Scientist: The target is the ribonuclease P protein component from Eggerthellaceae.
Target sequence: MRNTIKSSTEISSIFTHGKRYNTSGMTLIVLDAQHGPSGRVAFIAGKKNGNAVWRNAAKRRMRALCADFGGSISGLDIVFLAKRRILQLPYQKLQNEGMKIMRSLRKEEAQRNEQEA
Starting nanobody, numbered straight along its chain like the target: EVQLVESGGGLVQTGGSLRLSCTASGSLSRALYMGWYRQVPGTQYELVAGIIVDGTIVYEDSVKGRFTISRDNAKNTLYLQMNSLKPEDTGMYYCAGNWESQTWASWGQGTQVTVSS

Predicted starting complex, target first:
Amino acid sequence: MRNTIKSSTEISSIFTHGKRYNTSGMTLIVLDAQHGPSGRVAFIAGKKNGNAVWRNAAKRRMRALCADFGGSISGLDIVFLAKRRILQLPYQKLQNEGMKIMRSLRKEEAQRNEQEA
Amino acid sequence: EVQLVESGGGLVQTGGSLRLSCTASGSLSRALYMGWYRQVPGTQYELVAGIIVDGTIVYEDSVKGRFTISRDNAKNTLYLQMNSLKPEDTGMYYCAGNWESQTWASWGQGTQVTVSS
């Protein structure tokens, strides 16, 4: 989880060109990165959903979930965006829903690597 | 799917000003991201300015201090105020936005900006 997207310009690109996947507590926006072999992640909590305390707690939860998913995915940039209810939903529900998406993404990435080999 | 329509482009002399508008068919207040991009034919899209749902405003380095992104939620309109225009600002300007209701971002059809010497 050390491959963090720091540039606001790169985050803007993910929102503009990436594919959105919804869960009950968060949204994942995924972009196929051209030059990043290890993949990167970012965690965003919008101001409309809560104050600074809520935003920090929401990001902390998404970091924990991302670690449970096995971290970044090679070749992908992923923005994790908190929904309002992320701190109200059971952690296991968030975990189960996010894992389904992450497994699907890892499978697609593995298939691309086989076709290139 | 949210439709985006740009307007306000045109021909202007170096040093002049233009204001671009982008009207959305969906609620601008619910957008996760709104931004302006530009393209000179035969080149890649370049980010000009963006607003991310966490309140971050992004500008391309070459336009900082000259361009201002803003929005009017009551009019459902995103703006780009372009001052001190230069010939290198010439290009097709596109509005793009991301909504929770959509898998992909929406793009407008573009408005041409031409800055003459």
């Amino acid at each position: 989880m050390r491959n963090t997207i720091k540039s606001s310009t790169e985050i803007s690109s993910i929102f503009t060109h990436g594919k959105r996947y919804n869960t009950s507590g968060m949204t994942l926006i995924v972009l196929d990165a051209q030059h990043g072999p290890s993949g990167r992640v970012a965690f965003i909590a919008g101001k409309k959903n809560g104050n600074a305390v809520w935003r920090n707690a929401a990001k902390r939860r998404m970091r924990a979930l991302c670690a449970d998913f096995g971290g970044s995915i090679s070749g992908l940039d992923i923005v994790f965006l908190a929904k309002r209810r992320i701190l109200q939903l059971p952690y296991q529900k968030l975990q189960n829903e996010g894992m389904k998406i992450m497994r699907s993404l890892r499978k697609e990435e593995a298939q691309r690597n086989e076709q290139e080999a | 799917e949210v439709q985006l329509v740009e307007s306000g482009g045109g021909l202007v002399q170096t040093g002049g000003s233009l204001r671009l508008s982008c009207t959305a068919s969906g609620s601008l207040s619910r957008a996760l991201y709104m931004g302006w991009y530009r393209q000179v034919p035969g080149t890649q899209y370049e980010l000009v300015a963006g607003i991310i749902v966490d309140g971050t405003i992004v500008y391309e380095d070459s336009v900082k201090g000259r361009f201002t992104i803003s929005r009017d939620n009551a009019k459902n309109t995103l703006y780009l105020q372009m001052n001190s225009l230069k010939p290198e600002d010439t290009g097709m300007y596109y509005c793009a936005g991301n909504w929770e209701s959509q898998t992909w971002a929406s793009w407008g059809q573009g408005t041409q900006v031409t800055v003459s010497s």
The structures and the shifts in binding discussed here are all computed, not measured, and may be mistaken. The first design makes two changes in the nanobody: tyrosine 33 to serine in CDR1 and tryptophan 99 to tyrosine in CDR3. What do the old residues do?

Colleague: Tyr33 lies against the target's Ser12 and Phe15, while Trp99 uses its backbone to hydrogen-bond the target's Arg20. With both replaced, computed binding goes down sharply, and the model no longer finds a reliable placement for either new residue. Serine has no aromatic ring to lay on Phe15, which may be part of the loss, but the two changes can't be separated. The starting nanobody stays the working design.

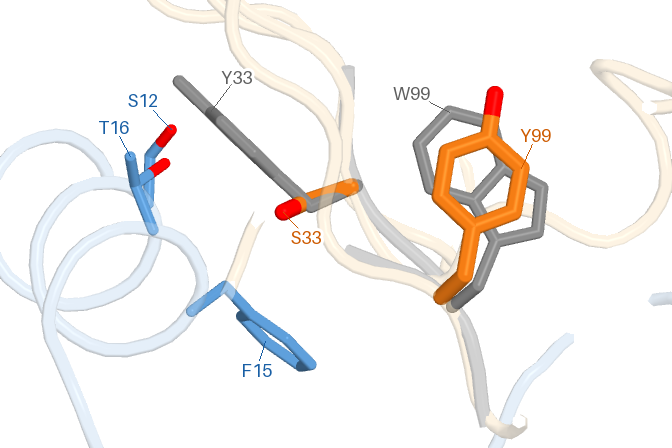
Tyrosine 33 to serine and tryptophan 99 to tyrosine, with old side chains in gray, new ones in orange and the target's Ser12, Phe15 and Thr16 in blue. Throughout, dashed lines are the polar contacts of just the one model drawn; the description keeps to bonds found in a majority of the models.

Scientist: Next is leucine 32 to tryptophan, also in CDR1. What is leucine touching?

Colleague: Leu32 sits on two greasy target residues, Phe15 and Leu81. Tryptophan is greasy too, but much larger. The prediction is a steep drop in binding, with no dependable position for Trp32. The likeliest reason is size: the space leucine fills may not admit a double ring. The working design keeps Leu32.

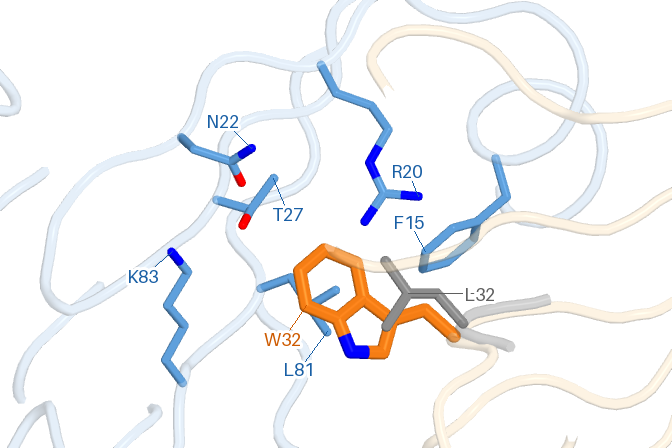
Leucine 32 to tryptophan, shown with the target's Phe15, Arg20, Asn22, Thr27, Leu81 and Lys83.

Scientist: Now a pair: tyrosine 33 to arginine, and serine 101 to aspartate in CDR3. Does either old residue matter much?

Colleague: Tyr33 has its contacts with Ser12 and Phe15 of the target; Ser101 only grazes the target's Arg20. Computed binding again goes down by a large margin, and the modelled pose can't be trusted at either position. An acid near Arg20 looks reasonable on charge alone, so the trouble may lie more with arginine, which puts a charge where an aromatic ring met Phe15. The pairing leaves that unproven, and neither change is kept.

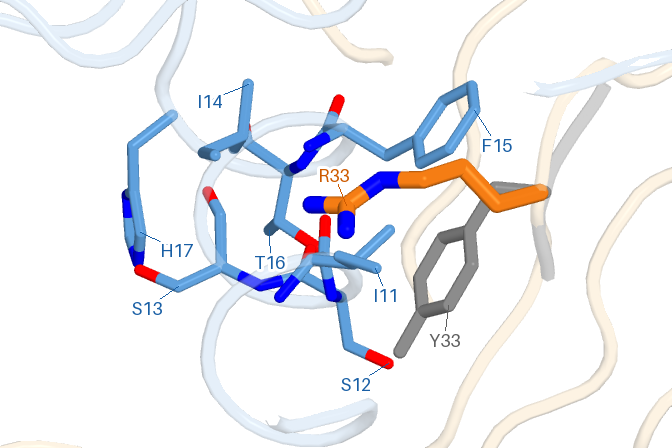
Tyrosine 33 to arginine, laid onto the earlier design's pose, with the target's Ile11, Ser12, Ser13, Ile14, Phe15, Thr16 and His17.

Scientist: What about valine 53 to aspartate, in CDR2?

Colleague: Val53 rests against the target's Gly46, with lysines 47 and 48 next along the target chain, so an acid might seem welcome. The predictions disagree: binding falls a long way, and Asp53 has no settled place in the model. Perhaps this spot values valine's nonpolar surface more than a negative charge. Val53 stays in the working design.

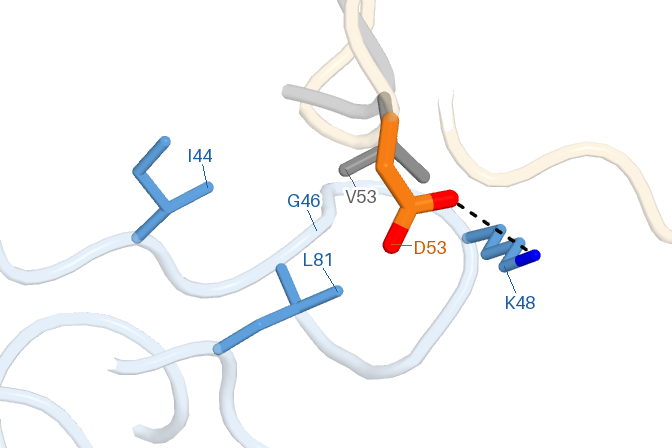
Valine 53 to aspartate, with the target's Ile44, Gly46, Lys48 and Leu81.

Scientist: Two acids together, then: glycine 55 to aspartate in CDR2 and serine 101 to glutamate in CDR3. Each faces a basic target residue, doesn't it?

Colleague: Yes. Gly55 makes slight contact with the target's Lys47, and Ser101 with its Arg20. Even so, computed binding drops heavily. Asp55 does gain a firmer contact with Lys47, while Glu101 touches Arg20 no more than serine did. The contacts don't explain the loss, and nothing here says which change is responsible. The working design is unchanged.

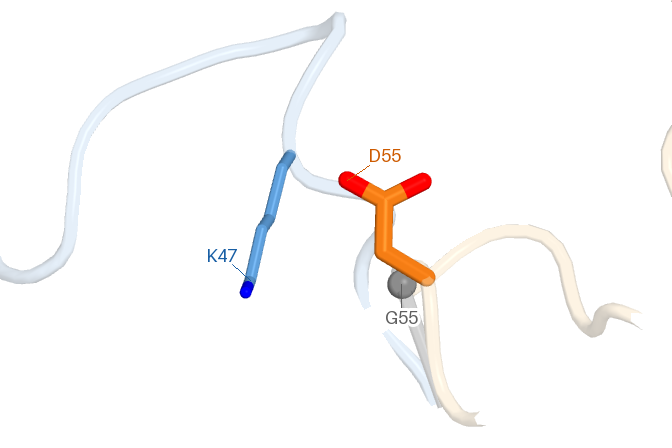
Glycine 55 to aspartate beside the target's Lys47.

Scientist: The next design joins serine 29 to aspartate in CDR1 with threonine 56 to isoleucine in CDR2. Are those at the edge of the contact?

Colleague: Both touch the target only lightly, Ser29 at Lys48 and Thr56 at Ser8. The result is still a large fall in computed binding, with neither new residue placed reliably. Opposite charges should attract, so Asp29 facing Lys48 gives no obvious reason for it. The cause stays open, and both old residues stay.

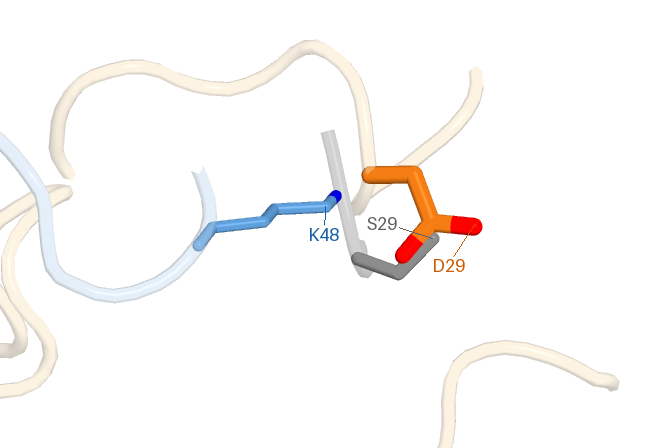
Serine 29 to aspartate beside the target's Lys48.

Scientist: Tryptophan 104 to valine, in CDR3. What does the tryptophan cover?

Colleague: It lies across the target's Gly18 and Lys19. With valine there, computed binding goes down plainly, though not as far as in the designs so far. Val104 keeps no lasting contact with the target. Nearby, Thr103 loses Lys19, Ala105 loses Thr16, and Glu100 loses its backbone hydrogen bond to Asn22; Val58 picks up Thr9. Valine is probably too small to cover what the broad aromatic side chain did. Trp104 remains.

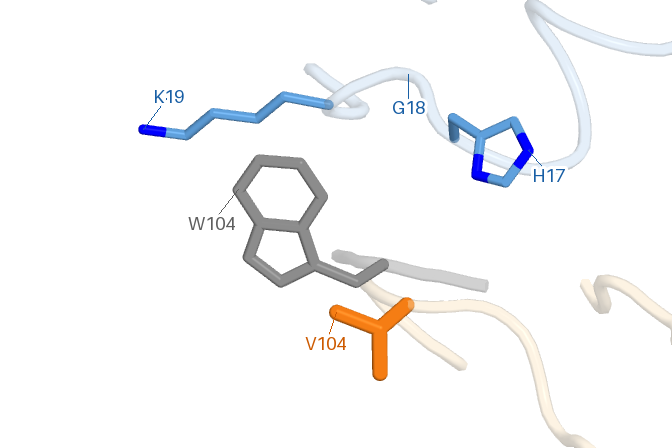
Tryptophan 104 to valine, with the target's His17, Gly18 and Lys19.

Scientist: Here are glycine 55 to asparagine and glutamine 102 to lysine. The first is in CDR2, the second in CDR3?

Colleague: That's right. Gly55 has its slight contact with the target's Lys47, and Gln102 hydrogen-bonds Arg20 through its backbone. Binding is predicted to weaken greatly, and the model is unsure where both new residues go. Lys102 brings a positive charge close to the positive Arg20, which may contribute, but Asn55 came along with it. The working design takes neither.

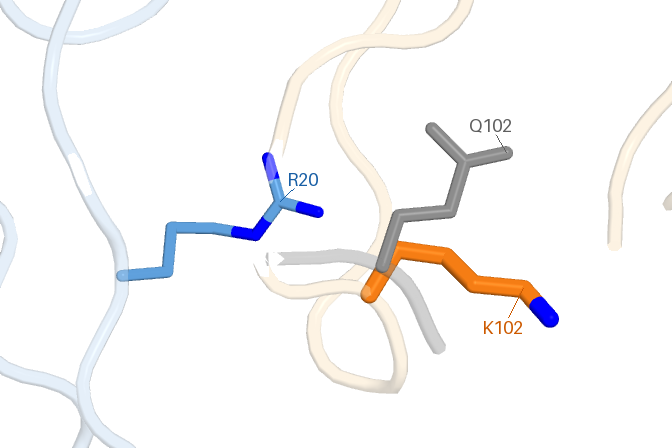
Glutamine 102 to lysine beside the target's Arg20.

Scientist: Back to position 29 with a different residue: serine 29 to tyrosine, together with aspartate 54 to asparagine in CDR2. What does Asp54 touch?

Colleague: Asp54 rests against the target's Ile44, and Ser29 just reaches Lys48. This time computed binding goes up. Tyr29 lies against Lys48 and hydrogen-bonds it through its backbone, while Asn54 keeps the contact with Ile44. Tyrosine's larger surface may help at Lys48, though this design alone can't divide the credit. Both changes are carried forward, so the working design now has Tyr29 and Asn54.

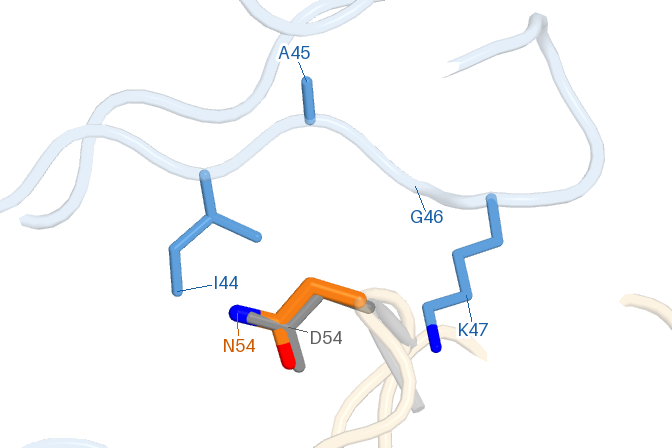
Aspartate 54 to asparagine, with the target's Ile44, Ala45, Gly46 and Lys47.

Scientist: In that new working design, valine 53 goes to threonine. That is a gentle change in size; what is at stake?

Colleague: Val53 touches the target's Gly46 and pairs backbone to backbone with Lys47. Threonine keeps both contacts, yet computed binding goes down clearly. The differences are in CDR3: Asn98 loses a hydrogen bond to Arg20, and Glu100 loses its salt bridge with Lys83 while its backbone gains a hydrogen bond to Arg20. Threonine is close to valine in size but more polar, so a preference for a nonpolar side chain is a fair guess. Val53 stays.

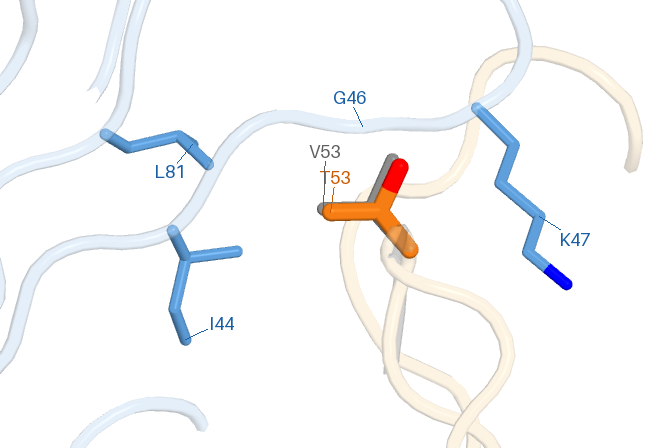
Valine 53 to threonine, with the target's Ile44, Gly46, Lys47 and Leu81.

Scientist: Now asparagine 54 goes back to aspartate, with Tyr29 left in place. Does Asn54 earn its keep?

Colleague: Asn54 sits on the target's Ile44, and so does aspartate after the swap. Computed binding hardly moves. Ile44 is nonpolar, so it may have little use for the charge either way. This also suggests that Tyr29 accounts for most of the earlier gain. The working design keeps Asn54.

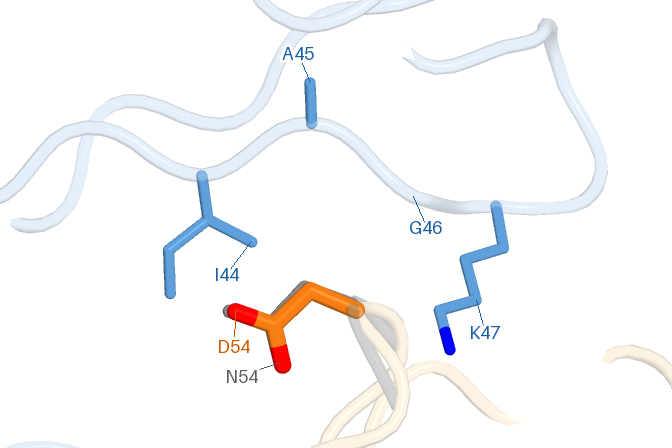
Asparagine 54 to aspartate, with the target's Ile44, Ala45, Gly46 and Lys47.

Scientist: Tyrosine 33 to leucine, on its own. Would a greasy residue do as well against Ser12 and Phe15?

Colleague: Not by these predictions: computed binding goes far down, and Leu33 has no trustworthy position. Leucine is nonpolar but lacks both the aromatic ring and the hydroxyl, so this spot probably needs something specific to tyrosine rather than grease alone. Tyr33 is retained.

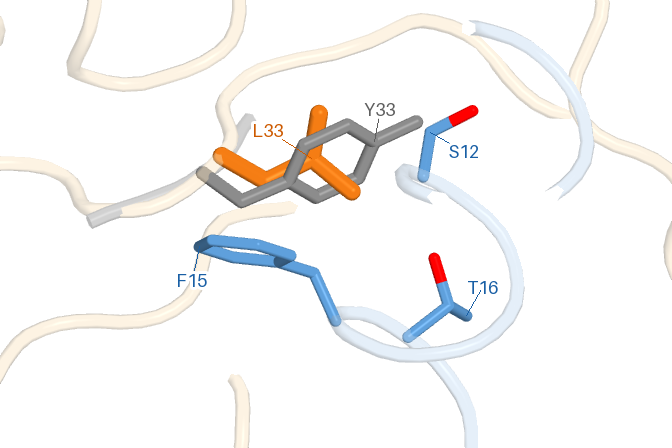
Tyrosine 33 to leucine, with the target's Ser12, Phe15 and Thr16.

Scientist: Another pair, leucine 32 to arginine in CDR1 and alanine 105 to leucine in CDR3. What do they replace?

Colleague: Leu32 covers the target's Phe15 and Leu81, and Ala105 sits against Thr16. The pair brings a severe loss of computed binding and no reliable placement for either residue. A charged arginine is a poor match for two greasy neighbors, which may account for some of it; the share due to Leu105 is unknown. The working design stands.

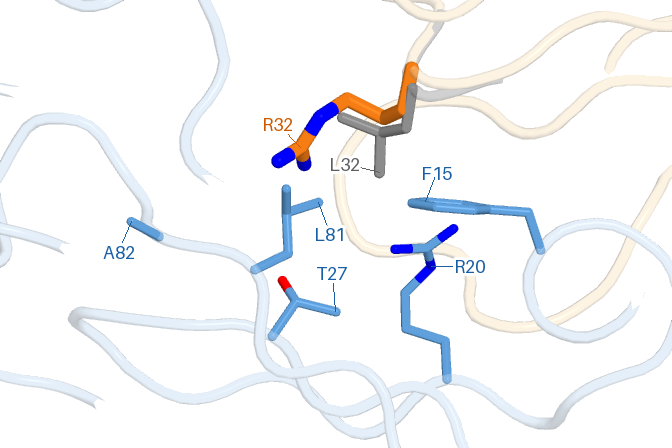
Leucine 32 to arginine, laid onto the earlier design's pose, with the target's Phe15, Arg20, Thr27, Leu81 and Ala82.

Scientist: And leucine 32 to phenylalanine? That is greasy, and smaller than tryptophan.

Colleague: Phe32 does keep leucine's contacts with the target's Phe15 and Leu81. Computed binding nevertheless goes down a great deal. Asn98, over in CDR3, loses its contact with Phe15 and its hydrogen bond to Arg20, although the backbone of Glu100 gains one to Arg20. The bulkier ring may crowd its surroundings, which would fit the tryptophan result as well. Leu32 stays.

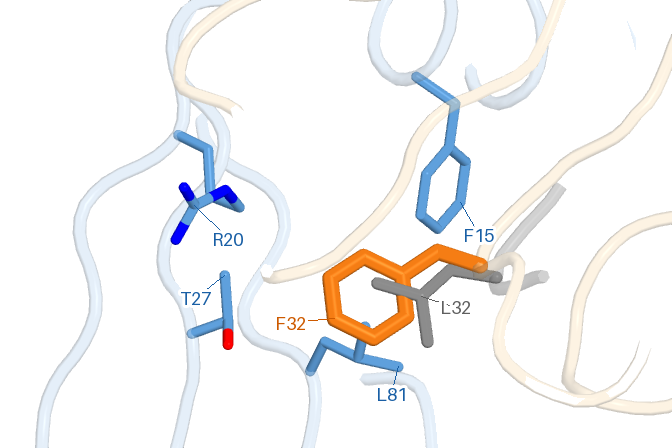
Leucine 32 to phenylalanine, with the target's Phe15, Arg20, Thr27 and Leu81.

Scientist: Glutamate 100 to aspartate, in CDR3, keeps the charge. What does the glutamate hold?

Colleague: Its side chain forms a salt bridge with the target's Lys83, and its backbone hydrogen-bonds Asn22. Shortening it sends computed binding sharply down, and the model can't place Asp100 with confidence. Since the charge is the same, reach is the likely difference: aspartate is one carbon shorter. Glu100 remains.

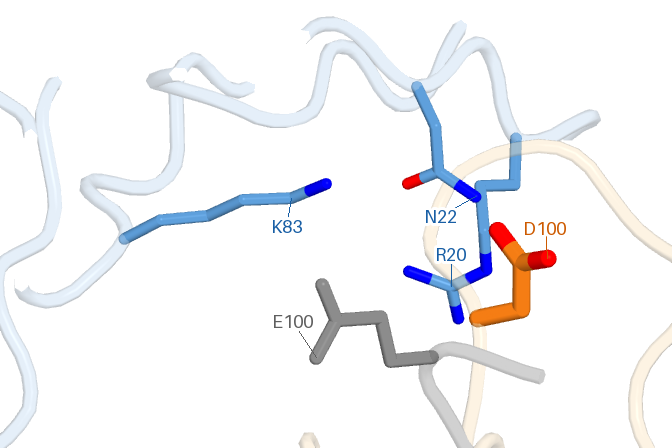
Glutamate 100 to aspartate, laid onto the earlier design's pose, with the target's Arg20, Asn22 and Lys83.

Scientist: Next, tyrosine 33 to lysine with valine 53 to tyrosine, one in CDR1 and one in CDR2.

Colleague: Tyr33 covers the target's Ser12 and Phe15; Val53 has Gly46 and the backbone pairing with Lys47. Swapping both costs a great deal of computed binding, and neither newcomer gets a dependable pose. Lysine, like arginine before it, offers Phe15 a charge in place of an aromatic ring. What Tyr53 does by itself can't be told from this. Both old residues are kept.

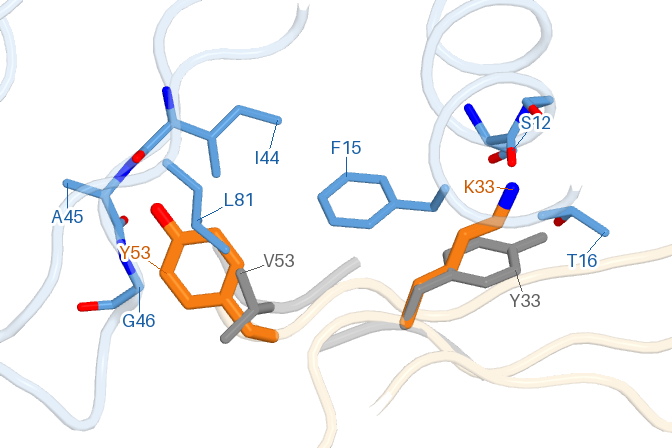
Tyrosine 33 to lysine and valine 53 to tyrosine, laid onto the earlier design's pose, with the target's Ser12, Ser13, Phe15, Thr16, Ile44, Ala45, Gly46 and Leu81.

Scientist: Asparagine 98 to leucine, in CDR3. Doesn't that give up hydrogen bonds?

Colleague: It does. Asn98's side chain bonds the backbone of the target's Phe15 and also Arg20, besides lying against Phe15. Even without those bonds, computed binding goes up by a wide margin. Leu98 rests on Phe15 and Ile29, both nonpolar, and that match is the probable reason. Around it, Val53 reaches Leu81, Glu100 moves its salt bridge from Lys83 to Lys48 and gains a backbone hydrogen bond to Arg20, and Trp99 loses its own. Leu98 joins the working design.

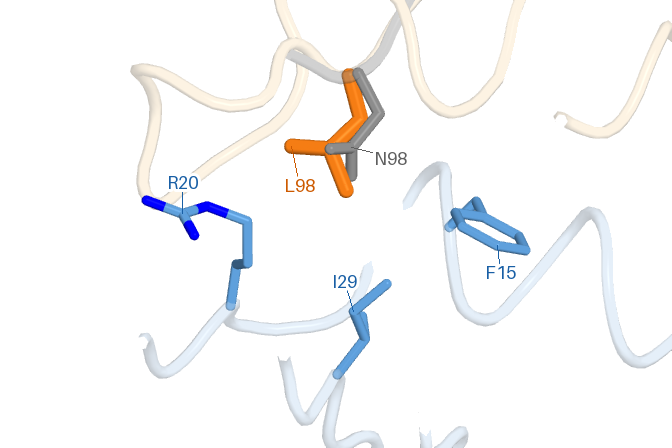
Asparagine 98 to leucine, with the target's Phe15, Arg20 and Ile29.

Scientist: Where does that leave the working design overall?

Colleague: It is the best of the series, with computed binding far above the starting nanobody's. It carries three changes: Tyr29, Asn54 and Leu98.
Final sequence: EVQLVESGGGLVQTGGSLRLSCTASGSLYRALYMGWYRQVPGTQYELVAGIIVNGTIVYEDSVKGRFTISRDNAKNTLYLQMNSLKPEDTGMYYCAGLWESQTWASWGQGTQVTVSS

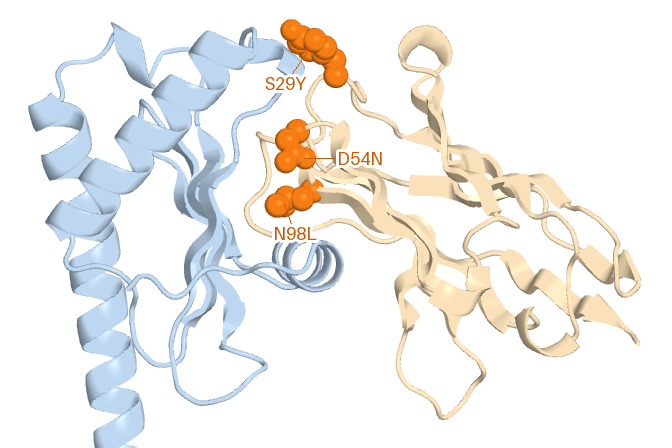
The whole final complex, with the target in pale blue, the nanobody in pale orange and the side chains that differ from the start as orange spheres.

Scientist: So what does this target want from a binder?

Colleague: The predictions favor a greasy center around the target's Phe15, Ile29 and Leu81. Leucine suits positions 32 and 98 there; at 32, larger rings lose heavily. Position 33 wants tyrosine, since serine, arginine, lysine and leucine all fall short, though only leucine was tried alone. Position 53 favors valine over aspartate or threonine; tyrosine there is unresolved.

Around that center, Trp104 should stay broad and aromatic over Gly18 and Lys19. Position 100 wants glutamate, long enough to reach a target lysine. Tyrosine at 29 probably helps against Lys48, and position 54 accepts asparagine or aspartate equally.

The things to avoid are charge or extra bulk in the greasy center, and the assumption that any acid near a target lysine or arginine will help. Changes at 55, 56, 99, 101, 102 and 105 all came in losing pairs, so their separate effects remain unknown.